# Designing a minibinder for glycine cleavage system H protein

The target is glycine cleavage system H protein.

Target sequence: MSLPTDRKYTESHEWVQAEGDVFVVGITDNAQEQLGDLVFVGDVKVGATLKAGETAGVVESVKAASDIYAPVDGEIVAFNDELEANPSLINESAYTAWIFKIKPANAADLDKLLDAAGYQAVAG

Starting binder sequence: SFVPDKSLSPEQQMRNATDYYDYVKRNTGDEVRVTELKKGINKLFRYLLREYGSDELAELALEFNRQ

Co-folded model of the target and the binder:
Amino acid sequence: MSLPTDRKYTESHEWVQAEGDVFVVGITDNAQEQLGDLVFVGDVKVGATLKAGETAGVVESVKAASDIYAPVDGEIVAFNDELEANPSLINESAYTAWIFKIKPANAADLDKLLDAAGYQAVAG
Amino acid sequence: SFVPDKSLSPEQQMRNATDYYDYVKRNTGDEVRVTELKKGINKLFRYLLREYGSDELAELALEFNRQ
């Protein structure tokens, strides 16, 4: 499926979209396709302050688990707890099924992330 | 809230949880209760898959999440 151009990406397959003062974060179709059908999404510590690259949460399929990483330095301010009941929403609509929101320590850090073309080049 | 009988096999625990979820979903109008129950059952299934993981348990978890 086509890769949205209205957001930023990480090399670890997170997508990141600004929404007011926070960044909304999910995983790409590349990531959910490699994992397969998800059975768990969680371990997101709302209130935690993280550095970019630290584990912000976990997604699990029947065959694999993957950490979801903080895309920037910031504080986790929300978890999409619908995903605890319905982890397959990520498989169905990865670019709508956001996982967490992070309040960035520096909003300009968004500009350091990959655009869609840059992510496509890294993800293949 | 659902409390699993840990004396049962992992397979029977998953089947009982699925059956209880189906019962509650069909017999209540309380969407918050249904959602919270599903969250709890998914946590149980995560634990059972980590502890006992098999193709059979994997299929039971996938069937549950297809609902």
């Amino acid at each position: 499926m086509s890769l949205p151009t209205d957001r930023k990406y990480t090399e670890s397959h997170e997508w990141v979209q600004a929404e007011g003062d926070v960044f909304v974060v999910g995983i790409t179709d590349n990531a959910q396709e490699q994992l397969g059908d998800l059975v768990f999404v969680g371990d997101v510590k709302v209130g935690a302050t993280l550095k970019a690259g630290e584990t912000a949460g976990v997604v699990e399929s029947v065959k694999a688990a993957s950490d979801i990483y903080a895309p920037v330095d910031g504080e986790i301010v929300a978890f999409n707890d619908e995903l605890e009941a319905n982890p397959s929403l990520i498989n169905e609509s990865a670019y709508t099924a956001w996982i967490f929101k992070i309040k960035p320590a520096n909003a300009a850090d968004l500009d350091k992330l990959l655009d869609a073309a840059g992510y496509q080049a890294v993800a293949g | 809230s659902f409390v699993p009988d840990k004396s049962l096999s992992p397979e029977q625990q998953m089947r009982n949880a699925t059956d209880y979820y189906d019962y509650v979903k069909r017999n209540t109008g309380d969407e918050v209760r249904v959602t919270e129950l599903k969250k709890g059952i998914n946590k149980l299934f995560r634990y059972l898959l980590r502890e006992y993981g098999s193709d059979e348990l994997a299929e039971l978890a996938l069937e549950f999440n297809r609902q």

Everything said here about structures and binding comes from computational predictions, not from measurements.

## Helix 2 and the target's acidic surface

Q: The first trial puts R46D into helix 2 of the starting binder. How does it compare with the parent, meaning the best design so far?

A: It is predicted to bind far worse. In the parent, binder R46 lies against target F40 and E60 and forms salt bridges with target D43 and E60. The variant cannot be placed on the target with confidence. Aspartate is short and negative, so it probably loses that packing and is repelled by the acids that attract arginine.

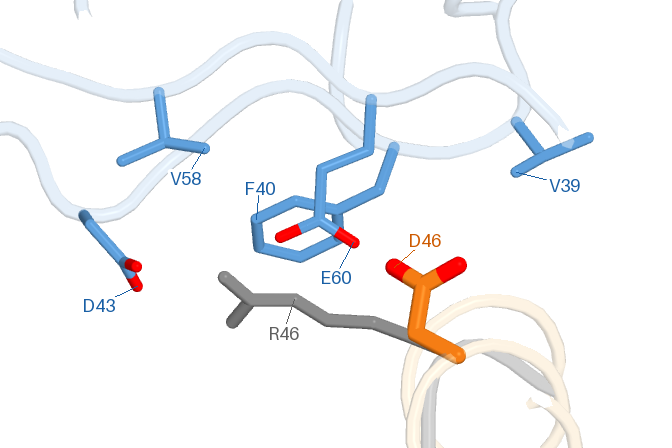
Binder R46D laid onto the parent's pose, with the old side chain in gray, the new one in orange and target V39, F40, D43, V58 and E60 in blue. Each close-up shows one of several predicted models, with close polar atoms joined by dashes; the text follows the consensus of the predictions, so the two can differ.

Q: What does R46Y do at the same position?

A: Predicted binding is far worse. Tyrosine rests against target F40, V58 and E60 and hydrogen bonds to target D43, but arginine's salt bridges are gone. Elsewhere, binder K43 trades its salt bridge with target E84 for contact with target F40, and binder A61 meets target V39. The added packing apparently cannot replace the lost charge pairing, and R46 stays.

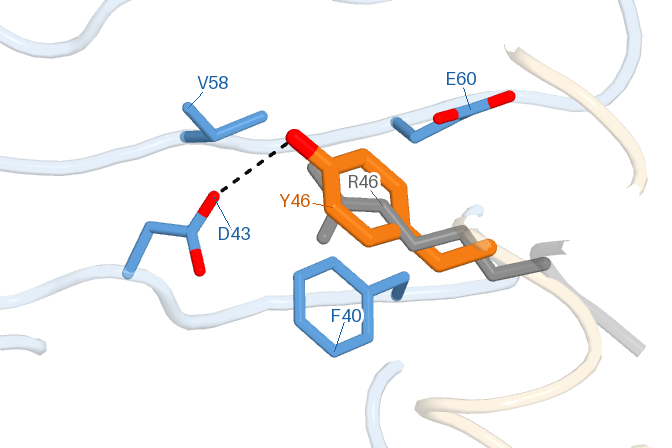
Binder R46Y with target F40, D43, V58 and E60.

Q: How does the binder fare with K39Y, earlier in helix 2?

A: This variant is predicted to bind much worse and is dropped. Binder K39 runs along target D81, E84 and A85 and makes a salt bridge with D81. No reliable arrangement of the complex emerges with tyrosine. A rigid, neutral ring is plausibly a poor substitute for a flexible, positive side chain beside these acids.

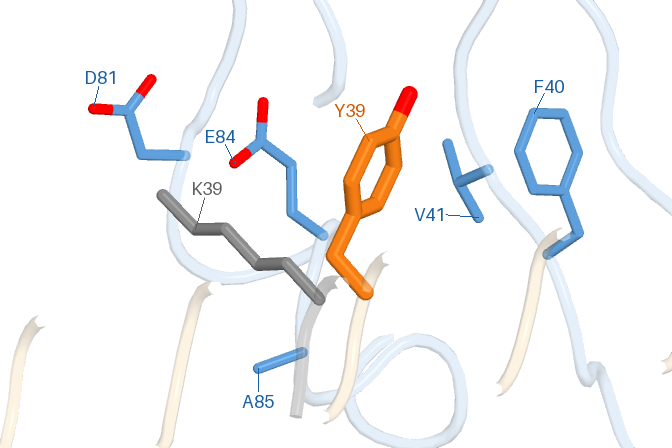
Binder K39Y with target F40, V41, D81, E84 and A85.

## The contact faces of helices 2 and 3

Q: What comes of L62V, in the binder's helix 3?

A: Predicted binding is about the same. Leucine and valine both sit against target D37 and the target's own V62, and in the variant binder N65 adds a backbone hydrogen bond with target S88. The smaller hydrophobic side chain seems sufficient here, but it brings no clear gain, so the parent keeps L62.

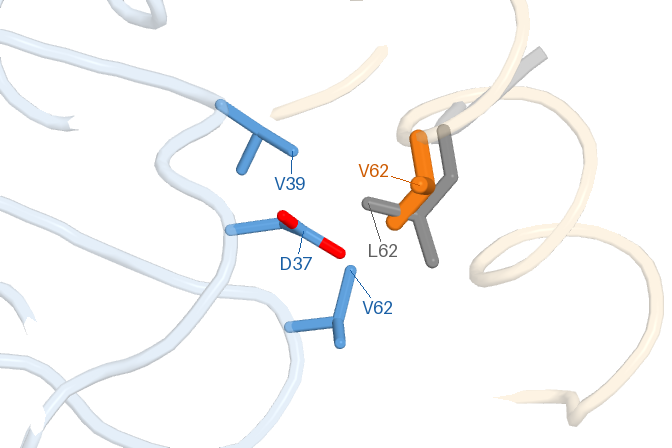
Binder L62V with target D37, V39 and V62.

Q: Back on helix 2, what is the effect of K39H?

A: The design is expected to bind far worse. Lysine's salt bridge with target D81 and its packing along target D81, E84 and A85 give way to a complex too uncertain to interpret. Histidine is shorter and mostly uncharged at neutral pH, so, like tyrosine, it may lack the charge and flexibility that suit this spot. K39 remains.

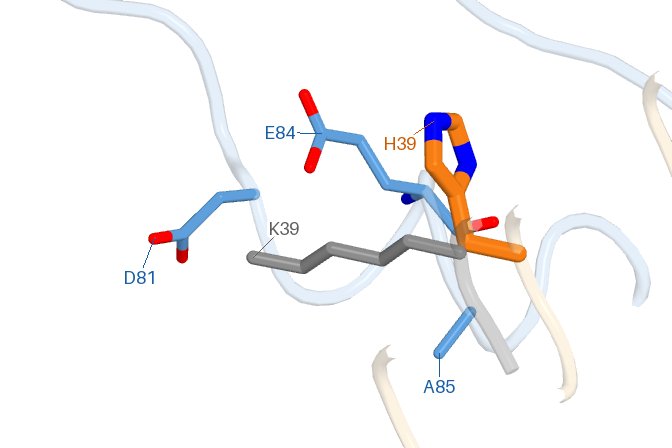
Binder K39H with target D81, E84 and A85.

Q: What happens with L49I, further along helix 2?

A: It is predicted to bind worse, and the parent stands. Binder L49 only grazes target V39, and isoleucine makes no consistent contact with the target. So small a difference does not readily explain the result, though isoleucine branches near the backbone and is generally less favorable in a helix.

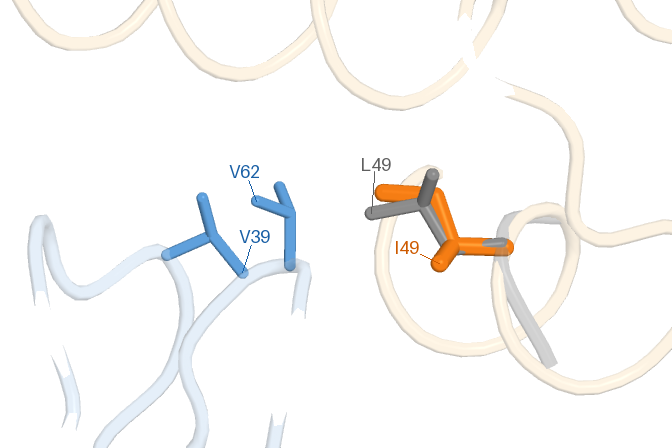
Binder L49I with target V39 and V62.

Q: And the neighboring mutation, R50E?

A: Modelled binding gets worse. Binder R50 forms a salt bridge with target E60, whereas glutamate puts a negative charge next to that same acid. Turning attraction into repulsion is the likely cost, and the mutation is not kept.

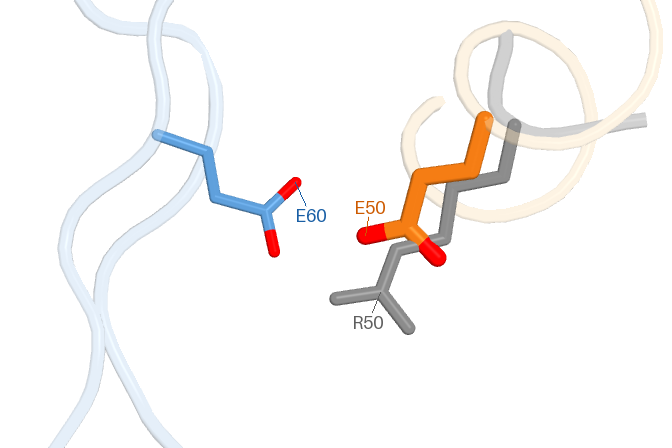
Binder R50E with target E60.

Q: How does R46K compare with the parent?

A: It is predicted to bind far worse. Lysine keeps the positive charge, yet the variant has no dependable placement on the target. Charge alone therefore seems insufficient. Arginine's longer reach and flat, hydrogen-bonding tip may be what let it pair with target D43 and E60 while lying against target F40. The parent retains R46.

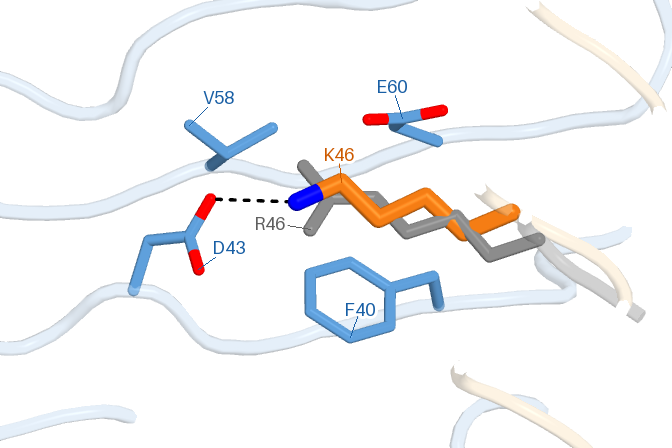
Binder R46K with target F40, D43, V58 and E60.

Q: What does the same exchange do one helical turn later, as R50K?

A: Predicted binding hardly changes. Lysine preserves the salt bridge with target E60, which suggests that binder position 50 mainly needs a positive charge within reach of that acid. With no clear advantage to the swap, R50 stays.

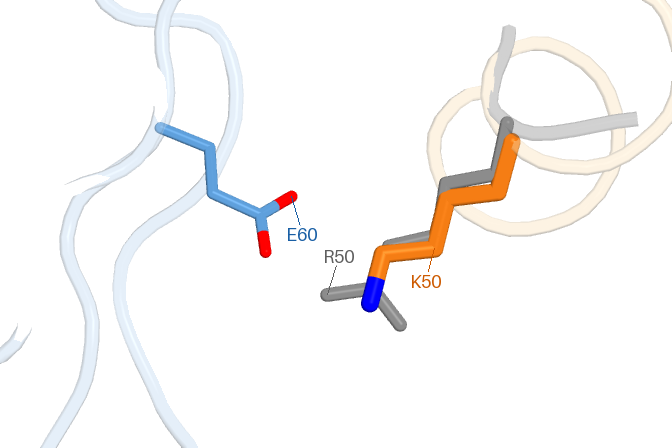
Binder R50K with target E60.

Q: What is the result of N65Q, near the end of helix 3?

A: The variant is predicted to bind better and becomes the parent. Binder N65 touches target P87; glutamine keeps that contact and also reaches target V39. Its extra methylene group probably lets it cover more of this nonpolar patch while keeping a polar tip.

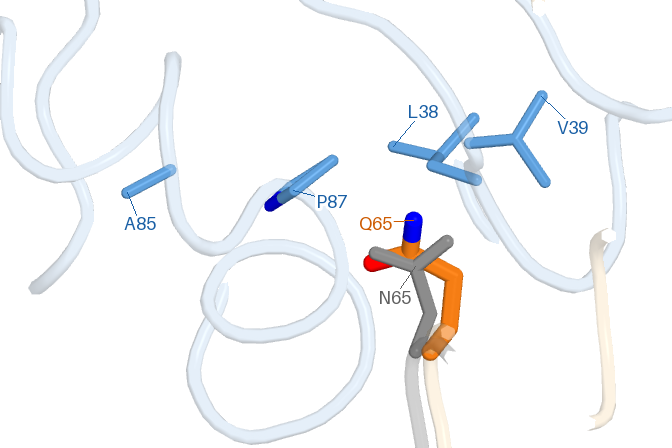
Binder N65Q with target L38, V39, A85 and P87.

## Helix 2 opposite target E60 and A85

Q: With Q65 now in the binder, how does R46Y fare?

A: Once again, predicted binding is far worse. Tyrosine contacts target F40, V58 and E60, this time without a hydrogen bond to target D43, and arginine's salt bridges are lost. Binder K43 again gains contact with target F40 and loses its salt bridge with target E84, while binder K39 no longer packs against target D81. The ring seems to disturb neighboring interactions along the helix, and it is not kept.

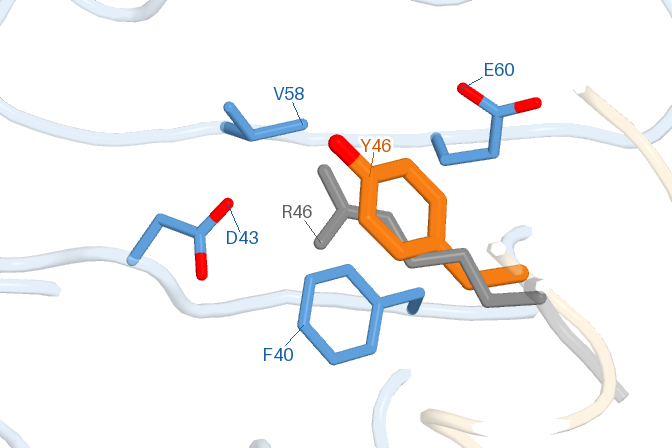
Binder R46Y with target F40, D43, V58 and E60.

Q: What does K38R do on helix 2?

A: This design is predicted to bind better, so the new parent carries both K38R and N65Q. Like lysine, arginine rests on target A85 and hydrogen bonds to the backbone of A85 and to target N86. The contacts are unchanged and do not explain the gain. Arginine's broader tip might make the same bonds with better geometry, but that is conjecture.

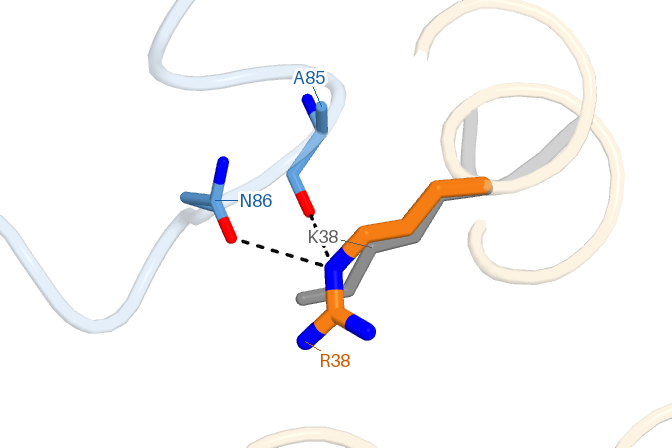
Binder K38R with target A85 and N86.

Q: How does the parent respond to R50N?

A: The prediction is for worse binding, so R50 is retained. Short, neutral asparagine only brushes target E60, where arginine makes a salt bridge. Taken with the glutamate and lysine trials, this suggests that the attraction itself matters, and that avoiding repulsion is not enough.

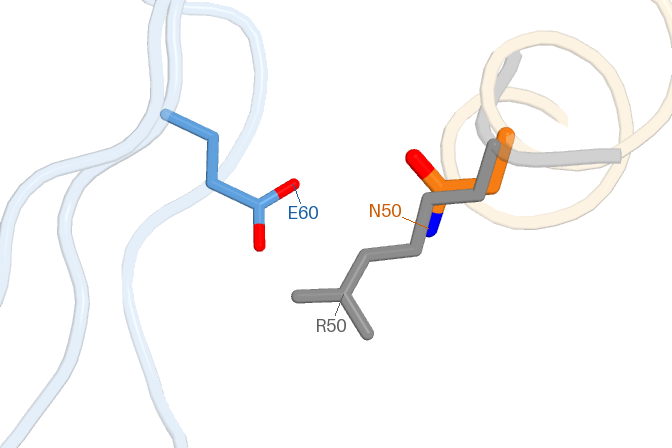
Binder R50N with target E60.

Q: What follows from R46P?

A: The variant is expected to bind much worse and is set aside. Its position on the target is uncertain. Proline cannot reproduce arginine's salt bridges with target D43 and E60, and it has little reach toward target F40. It also lacks the backbone hydrogen that helices use for bonding, so it may distort helix 2.

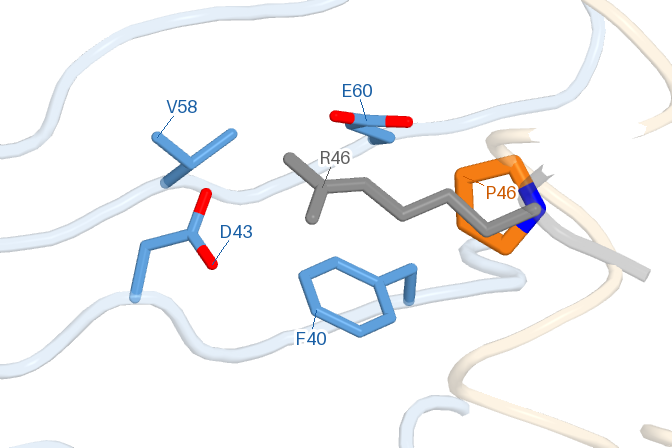
Binder R46P laid onto the parent's pose, with target F40, D43, V58 and E60.

## Helix 3 and the surface around target V39 and F40

Q: What is the effect of L57A, in helix 3?

A: It is predicted to bind about as well as the parent. Neither leucine nor alanine has a lasting contact with the target, and both suit a helix, which probably accounts for the tolerance. The parent keeps L57.

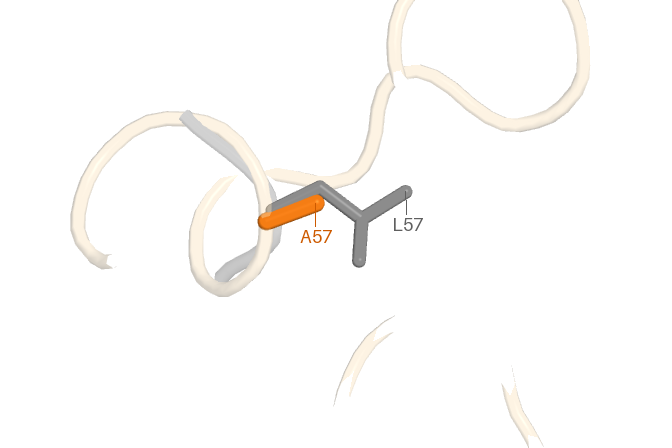
Binder L57A, with no target residue close enough to be drawn.

Q: How does K43Y, on helix 2, turn out?

A: Modelled binding is roughly unchanged. Binder K43 forms a salt bridge with target E84, whereas tyrosine hydrogen bonds to E84 and lies against both it and target F40. Meanwhile, binder K39 picks up a salt bridge with target E84. These new interactions may offset the one that is lost, but the mutation is not carried forward.

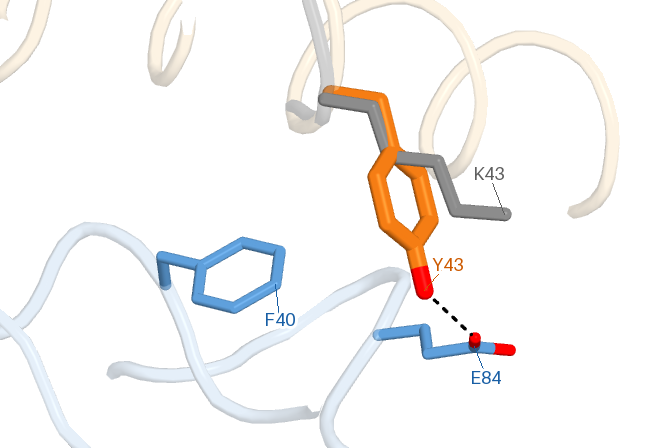
Binder K43Y with target F40 and E84.

Q: What happens when helix 3 receives A61F?

A: The design is predicted to bind worse, and A61 stays. Alanine scarcely reaches target V39, while phenylalanine packs against it, and binder L49 gains contact with target V62. However, binder R46 loses its packing against target E60. The bulky ring may shift the binder enough to compromise a more valuable interaction.

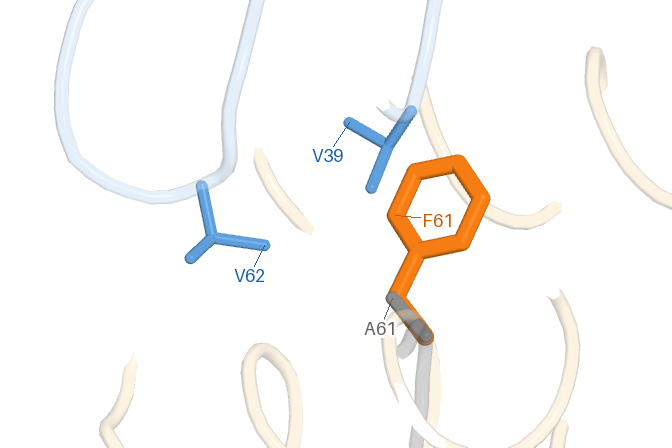
Binder A61F with target V39 and V62.

## The interface as a whole

The best design carries K38R and N65Q and is predicted to bind better than the starting binder, with a confidently modelled interface.

Final binder sequence: SFVPDKSLSPEQQMRNATDYYDYVKRNTGDEVRVTELRKGINKLFRYLLREYGSDELAELALEFQRQ

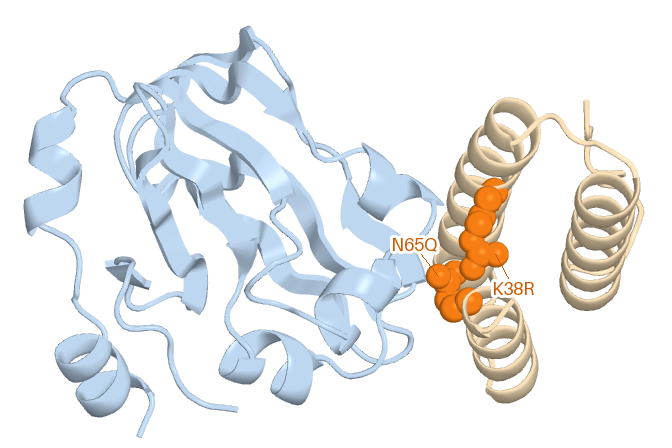
The whole final complex, with the target in pale blue, the binder in pale orange and the changed binder side chains, R38 and Q65, as orange spheres.

The predictions favor a positively charged helix 2 facing the target's acids. Binder position 46 calls for arginine, which pairs with target D43 and E60 and lies against target F40; aspartate, tyrosine, proline and even lysine are all predicted to bind far worse. Binder position 39 strongly favors lysine over tyrosine or histidine beside target D81. Binder position 50 accepts arginine or lysine opposite target E60, and position 43 accepts lysine or tyrosine opposite target E84. Near target A85 and N86, arginine is preferred to lysine at binder position 38. Binder N42 hydrogen bonds to the backbone of target E84 and A85, though no trial tests it.

On helix 3, the predictions favor modest packing: glutamine at binder position 65 to reach target V39 and P87, and leucine or valine at position 62 against target D37 and V62. The untested binder A58 also rests on target V62. The changes to avoid are those predicted to weaken binding: replacing binder R46 or K39 with the residues tried, an acidic or short neutral side chain at position 50, isoleucine at 49 and a bulky ring at 61. Extra packing appears to be a poor trade whenever it comes at the expense of binder R46's contacts.